Student: The target is the RusA family crossover junction endodeoxyribonuclease from Auritidibacter ignavus: MTPDEILGLPEGYLSLLAQEPSIEFTVPGNPVPKGRPRVTKTGHTYTPERTLNAELAILTAYTKAGGRKHHNKTTRFTVVMIFDLDHRRRVDIDNLQKTVLDGLNKWAWADDTQVTKVHAMKRHVPKGQAKTTITIYQHDPT

The starting nanobody, numbered sequentially along its chain, is: DVQLQASGGGSVQAGGSLRLSCVASQNLDVGGRNGWYRQVPGSQRERVALIFRTVTDYAGSVEGRFTISRDNAKNSIYLQMNNLKPEDSAVYYCRALIDGVYWGQGTQVTVSS

This is the structural model for those sequences.
């Protein structure tokens, strides 16, 4: 068990605590996993409404917290995601991460390839305490 | 709206102590990077001490002399500053996560030799 796991933190996050993040914010409600695209009666594909609303909620929380649109394609980012779920249904953490990354794409970074590290964990919390906590660090290209 | 009120600054001779308090108007997210920064005119704001769940993190220049604590029932963050040095003179700002990061107005600490 890593020191981070003993403290209920994502693996590798303790090493980041001394660094100042560019932004830190919360998104209320149960984390929503990325849904599969669906097909309309006319043959068009679309993202399910639940997924689109979750992506919008993430972007809205980012901008409310003072997040800016980044046009720079050279900056690199580390993203820390803590998913607090108040239910026990199975949810794959990679699908939760994808909702966050897709919701912030073209805003928190210009291109998803600029995100070079992700530290993520999911936890069970009491009913009514569900949320997602997002912390973003910037660093120079390597 | 959300407000952080910082207090407890003042003037003290080197070797003295001060206790800073920061009271939030809403509940703090204890999982956030909550704590204290300081700034000397002409310099960037620098980290002093953070409390994040059960983890405390101190700048090397204050470790062993400063102690951060939190009282969740009072929405409060405290900084006990002992063995103060002239280099500790700065405006001290509290920082807290609620739905985003908020900053207090600052409280002046002046340490004379």
């Amino acid at each position: 068990m890593t020191p981070d796991e003993i403290l209920g933190l994502p693996e590798g996050y303790l090493s980041l605590l001394a660094q100042e993040p560019s932004i830190e914010f919360t998104v209320p409600g149960n984390p929503v996993p990325k849904g599969r695209p669906r097909v309309t009666k006319t043959g068009h594909t679309y993202t399910p409404e639940r997924t689109l609303n979750a992506e919008l909620a993430i972007l809205t929380a980012y901008t409310k917290a003072g997040g800016r649109k980044h046009h720079n394609k050279t900056t690199r980012f580390t993203v820390v995601m803590i998913f607090d779920l108040d239910h026990r249904r199975r949810v794959d953490i990679d699908n939760l991460q994808k909702t966050v990354l897709d919701g912030l794409n073209k805003w928190a970074w210009a291109d998803d390839t600029q995100v070079t590290k992700v530290h993520a964990m999911k936890r069970h919390v009491p009913k009514g305490q569900a949320k997602t906590t997002i912390t973003i660090y910037q660093h120079d290209p390597t | 709206d959300v407000q952080l009120q910082a207090s407890g600054g003042g003037s003290v001779q080197a070797g003295g102590s001060l206790r800073l308090s920061c009271v939030a108007s809403q509940n703090l997210d204890v999982g956030g990077r909550n704590g204290w920064y300081r700034q000397v005119p002409g310099s960037q704001r620098e980290r002093v001490a953070l409390i994040f769940r059960t983890v405390t993190d101190y700048a090397g220049s204050v470790e062993g002399r400063f102690t951060i604590s939190r009282d969740n029932a009072k929405n409060s963050i405290y900084l006990q500053m002992n063995n103060l040095k002239p280099e500790d003179s700065a405006v001290y700002y509290c920082r807290a996560l609620i739905d985003g990061v908020y900053w207090g107005q600052g409280t002046q600490v002046t340490v004379s030799s």

Tutor: All structures and binding outcomes here are predictions from a modeled interface, not measurements.

Student: What does L97M do in the first round?

Tutor: It is predicted to bind far worse. Leu97, in the binder's CDR3, rests against target Glu24 and Thr26, whereas the methionine variant has no reliable pose. The compact, branched leucine may fit this strand better than a longer, flexible chain. The starting design stays.

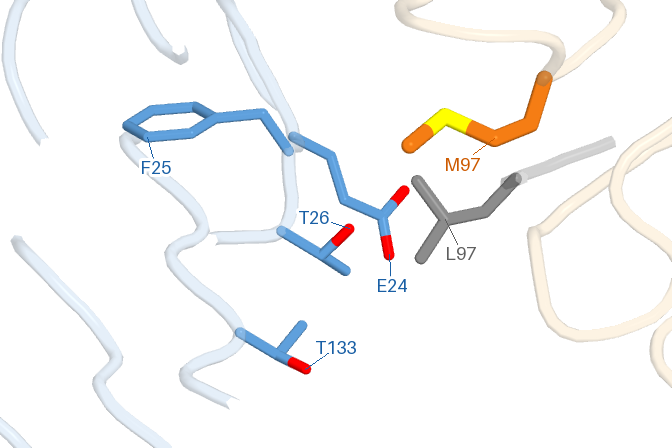
L97M is shown near target Glu24, Phe25 and Thr26, with the old side chain gray, the new one orange and target residues blue. The close-ups each come from a single predicted structure, whose polar contacts are dashed; the text follows the consensus of the predictions, so the two can differ.

Student: What about L97E at the same position?

Tutor: This also ranks far lower than the start, and its placement is uncertain. Glutamate would bring a negative charge next to target Glu24, so repulsion is plausible, although the methionine result suggests that losing leucine's shape is costly in itself.

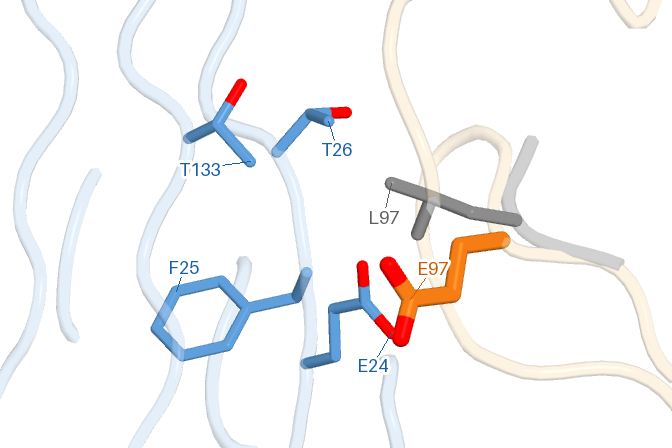
L97E is laid onto the earlier pose beside target Glu24, Phe25 and Thr26.

Student: How does R33I fare in CDR1?

Tutor: It is expected to reduce affinity sharply. Binder Arg33 hydrogen-bonds to the backbone of target Leu17 and Gln19, lies against Pro21 and Glu24, and bonds to Glu24 through its own backbone. Isoleucine lacks arginine's reach and side-chain donors, which probably explains why no convincing pose emerges.

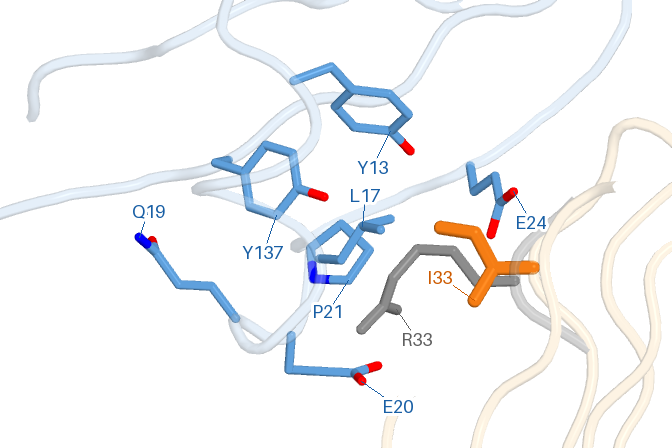
R33I is overlaid on the earlier pose among target Leu17, Gln19, Pro21 and Glu24.

Student: And D29N, in the same loop?

Tutor: That mutation is predicted to bind far better. Binder Asp29 forms a salt bridge with target Lys131, while Asn29 packs against that lysine and hydrogen-bonds to target Thr26 and Thr133. An amide can both donate and accept hydrogen bonds, which may suit these threonines.

Elsewhere, binder Ile98 gains a backbone hydrogen bond to target Thr26, binder Leu97 shifts from Thr26 to Phe25, and binder Arg95 loses its salt bridge to target Glu20. This becomes the best design so far.

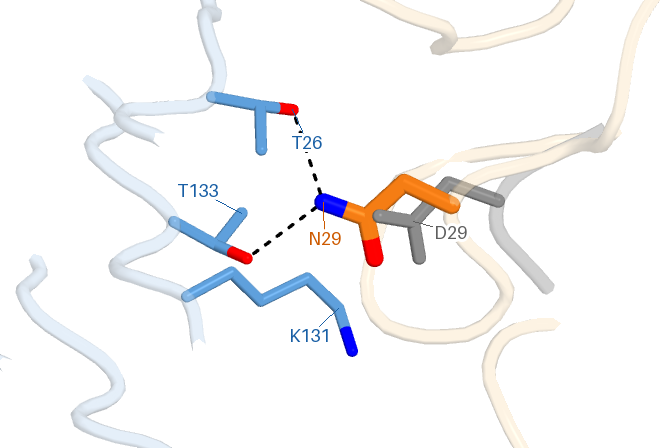
D29N is shown with target Thr26, Lys131 and Thr133.

Student: What happens when L97R and G100Q are added together?

Tutor: The pair is computed to be highly unfavorable. Beforehand, binder Leu97 sits on target Glu24 and Phe25, and binder Gly100 only grazes target Glu24 and Ala65. Afterward, the complex cannot be modeled with confidence. Losing leucine is a likely cause, given the earlier rounds, but the glutamine's effect cannot be separated out.

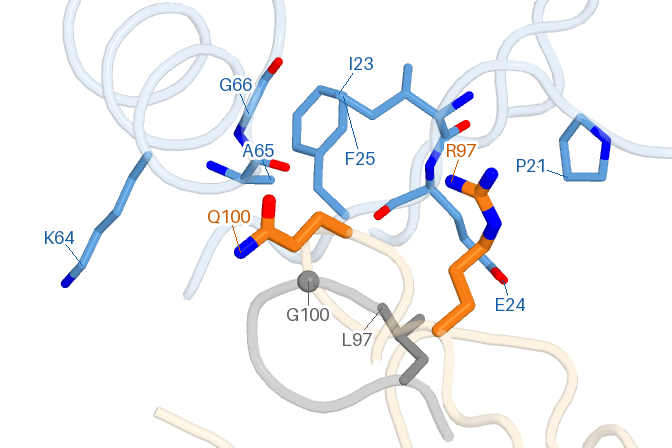
L97R and G100Q are placed on the earlier pose near target Glu24, Phe25, Lys64 and Ala65.

Student: What does R53L do in CDR2?

Tutor: It is expected to enhance affinity, and it is carried forward. Binder Arg53 hydrogen-bonds to the backbone of target Gly8, but also presses against the similarly charged target Arg123. Leucine gives up that bond and packs against target Met121 and Arg123, so relief of repulsion may contribute, along with nonpolar contact. Binder Arg33 also gains a salt bridge to target Glu20.

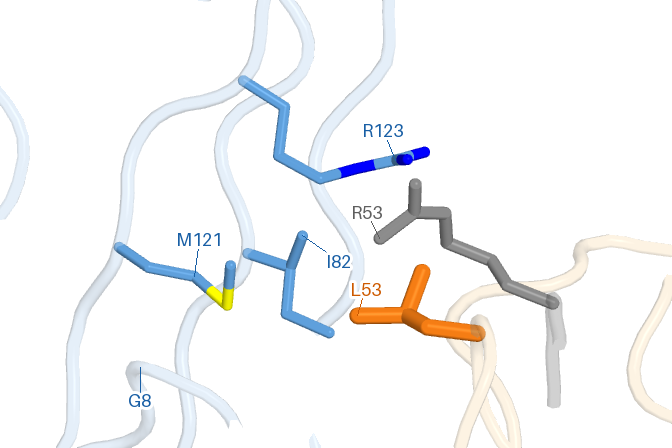
R53L appears beside target Gly8, Met121 and Arg123.

Student: How about D57E?

Tutor: It ranks about level with the best design so far. In CDR2, Asp57 hardly reaches target Leu17 and Ala18, while the longer glutamate lies against Leu17. That added contact brings no evident benefit, so aspartate stays.

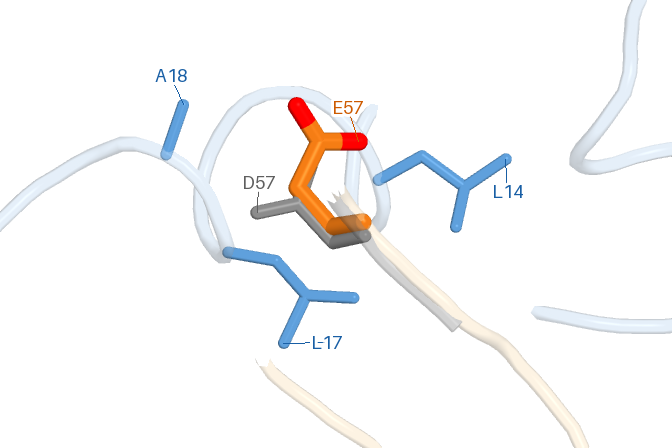
D57E is shown near target Leu14, Leu17 and Ala18.

Student: What follows from G32H in CDR1?

Tutor: It is predicted to destabilize the complex greatly. Binder Gly32 only brushes target Glu24 and Thr133. Histidine packs against target Lys131 and hydrogen-bonds to Thr133, but binder Asn29 loses its contacts with both, and with target Thr26. The ring appears to displace a more useful neighbor.

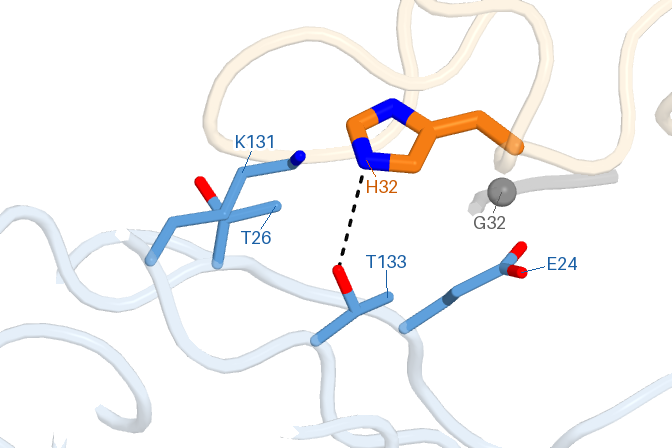
G32H is drawn with target Glu24, Thr26, Lys131 and Thr133.

Student: And N29M combined with V101I?

Tutor: Together they rank far lower. Binder Met29 touches target Thr26 and Lys131 but lacks asparagine's hydrogen bonds to the threonines. In CDR3, Ile101 packs against target Glu24, which valine only skims here. Binder Arg33 gains a salt bridge to Glu24, and binder Leu97 regains contact with Thr26. The missing amide bonds may outweigh these gains, though neither mutation is tried alone.

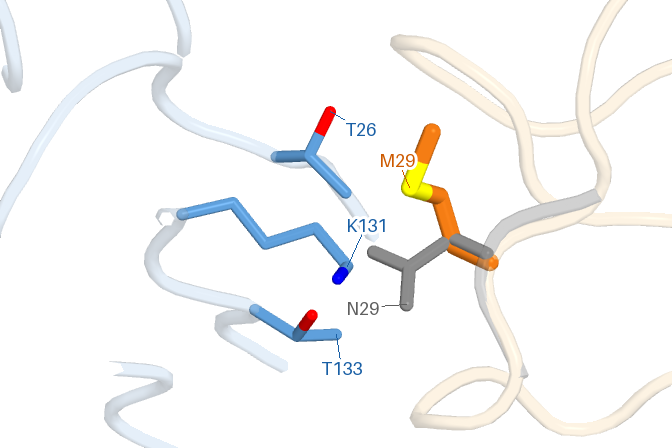
N29M is shown against target Thr26, Lys131 and Thr133.

Student: What about V30E with F52V?

Tutor: This pair is predicted to bind better, giving a new best design so far. In CDR1, Val30 scarcely meets target Arg123, whereas Glu30 packs against it and forms salt bridges with Arg123 and Lys131, despite lying near the target's acidic Asp84.

In CDR2, Phe52 rests on target Tyr13, Leu17 and Ile82, while the smaller valine makes only faint contact. The salt bridges are an appealing explanation, but the credit belongs to the pair.

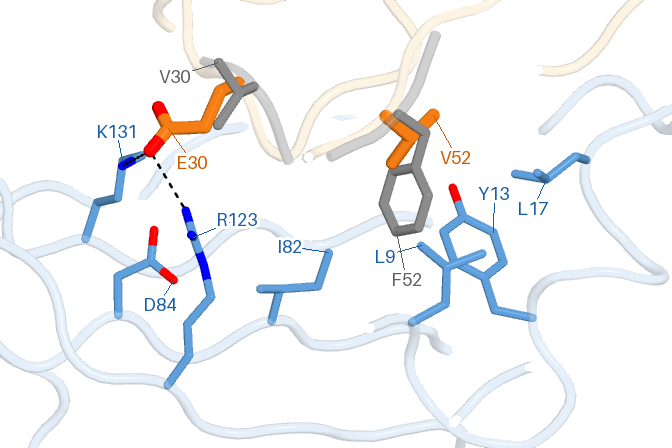
F52V and V30E appear with target Tyr13, Leu17, Ile82, Asp84, Arg123 and Lys131.

Student: How does D99L in CDR3 compare?

Tutor: Predicted affinity is essentially unchanged. Either residue makes a backbone-to-backbone hydrogen bond with target Thr26, and leucine adds packing against Thr26 and Pro28. The binder's main chain seems to matter more here than its side chain. Asp99 is retained.

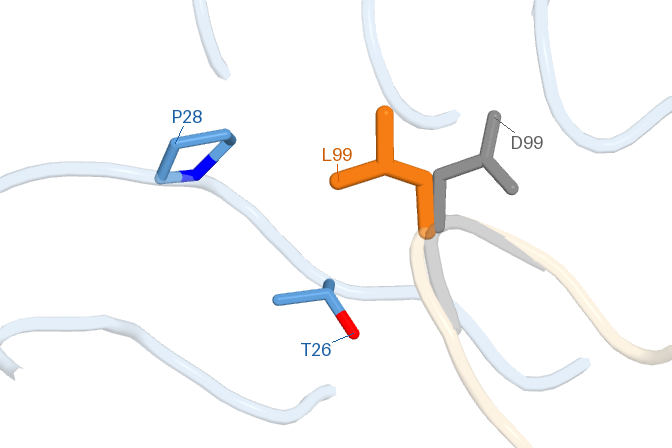
D99L is shown beside target Thr26 and Pro28.

Student: What does R33E do?

Tutor: It is computed to be strongly unfavorable. By now binder Arg33 has a salt bridge to target Glu20 and a hydrogen bond to target Tyr137, on top of its original contacts. With glutamate, there is no dependable pose. Like isoleucine, it cannot donate arginine's hydrogen bonds, and it may also be repelled by target Glu20 and Glu24.

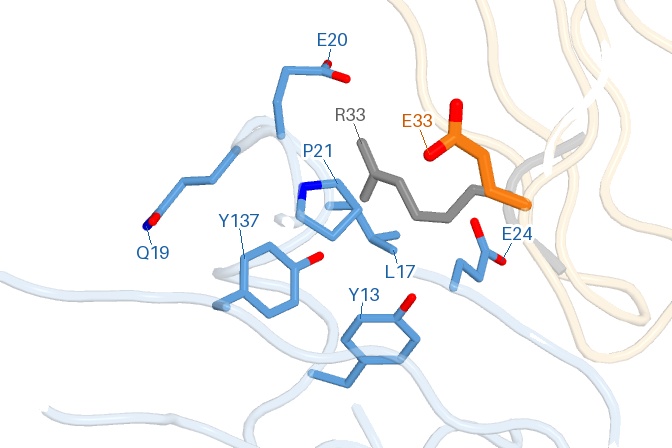
R33E is superimposed on the earlier pose near target Leu17, Gln19, Glu20, Glu24 and Tyr137.

Student: And I98N?

Tutor: The design ranks about the same, so Ile98 stays. Both residues hydrogen-bond to target Thr26 through the binder's backbone, which probably explains why a polar side chain can replace a nonpolar one at this CDR3 position.

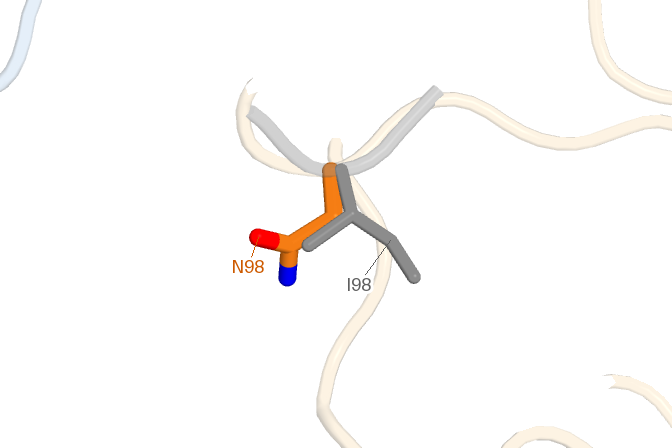
I98N is shown with no target residue close enough to be drawn.

Student: What happens with L53D?

Tutor: It is expected to reduce affinity. Binder Leu53 packs against target Arg123, and aspartate forms a salt bridge with it instead. However, binder Glu30 loses its own bridge to Arg123, while also moving clear of target Asp84. The two binder acids may compete for one arginine. Neutral leucine thus ranks above both charged residues tried here.

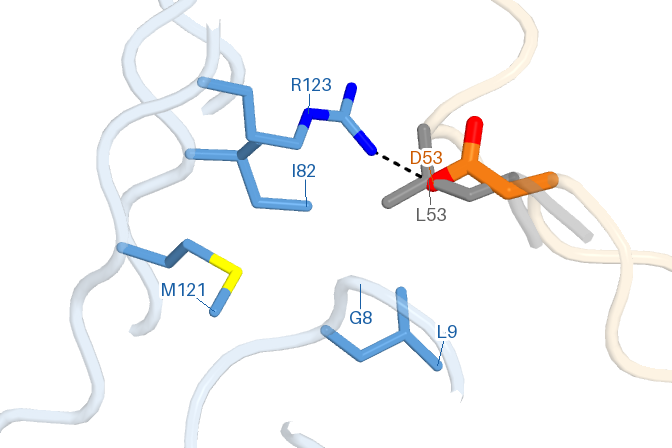
L53D is drawn among target Gly8, Ile82, Met121 and Arg123.

Student: How do G32F and V101S fare together?

Tutor: They are predicted to bind far worse. Where glycine has almost no contact, binder Phe32 lies across target Glu24, Phe25, Thr26 and Thr133. Binder Ser101 loses valine's packing against Glu24, as does binder Arg33, and binder Glu30 loses its bridge to target Lys131. Crowding at position 32 would agree with the histidine result, but the serine may share the blame.

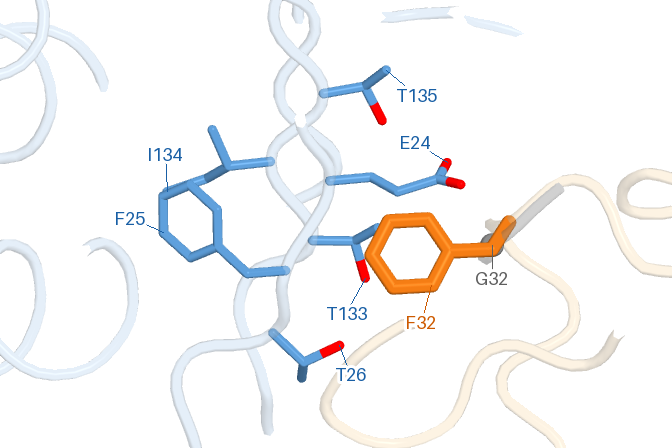
G32F is shown against target Glu24, Phe25, Thr26 and Thr133.

Student: What about G31L, next door?

Tutor: It is computed to be roughly neutral and is not kept. Binder Gly31 has little contact, whereas leucine packs against target Ile82, Arg123 and Thr133. Binder Arg33 gains a hydrogen bond to the backbone of target Leu16, but binder Glu30 loses both salt bridges. The gains and losses plausibly cancel.

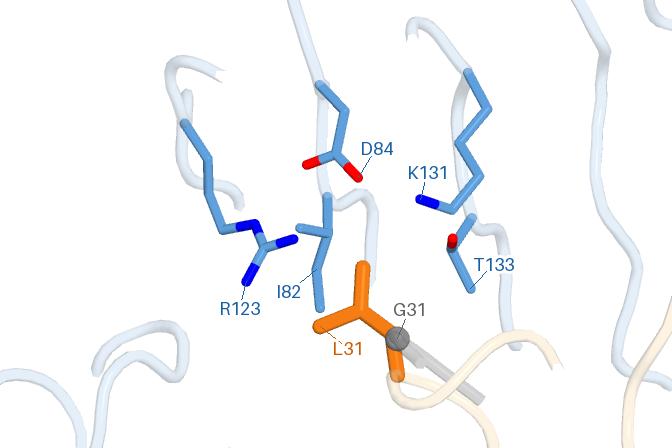
G31L appears with target Ile82, Arg123, Lys131 and Thr133.

Student: Which design is best overall?

Tutor: The one carrying D29N, V30E, F52V and R53L is predicted to bind far better than the start, with a confidently modeled interface: DVQLQASGGGSVQAGGSLRLSCVASQNLNEGGRNGWYRQVPGSQRERVALIVLTVTDYAGSVEGRFTISRDNAKNSIYLQMNNLKPEDSAVYYCRALIDGVYWGQGTQVTVSS

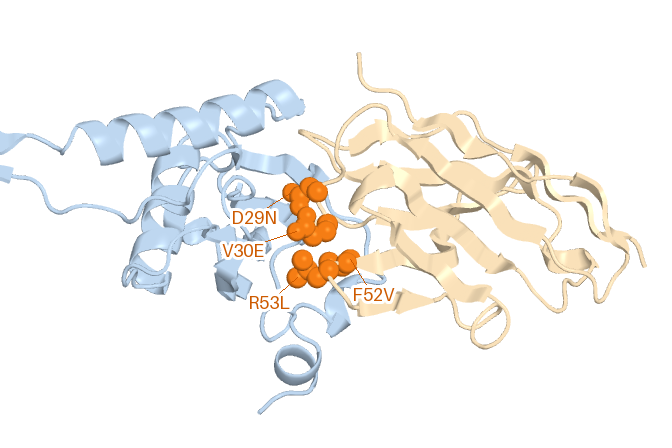
The final complex has the target in pale blue and the binder in pale orange, with side chains that differ from the start as orange spheres.

Student: So what does this target want from a binder?

Tutor: The predictions favor arginine at binder position 33, donating hydrogen bonds to the target loop at Leu17 and Gln19 and pairing with Glu20. They favor leucine at binder position 97, against target Glu24 and Phe25, and asparagine at 29, bonding to target Thr26 and Thr133.

Near target Arg123, they prefer neutral leucine at binder position 53. Glutamate at 30, bridging target Arg123 and Lys131, is favored in combination with valine at 52. Binder positions 98 and 99 hold target Thr26 through their backbones and tolerate the mutations tried, as do 31 and 57.

The predictions argue against replacing binder Arg33 or Leu97, putting a bulky ring in place of Gly32, or placing a charge at 53. Added contacts tend to bring no predicted gain when they cost a neighbor its hydrogen bonds or salt bridges.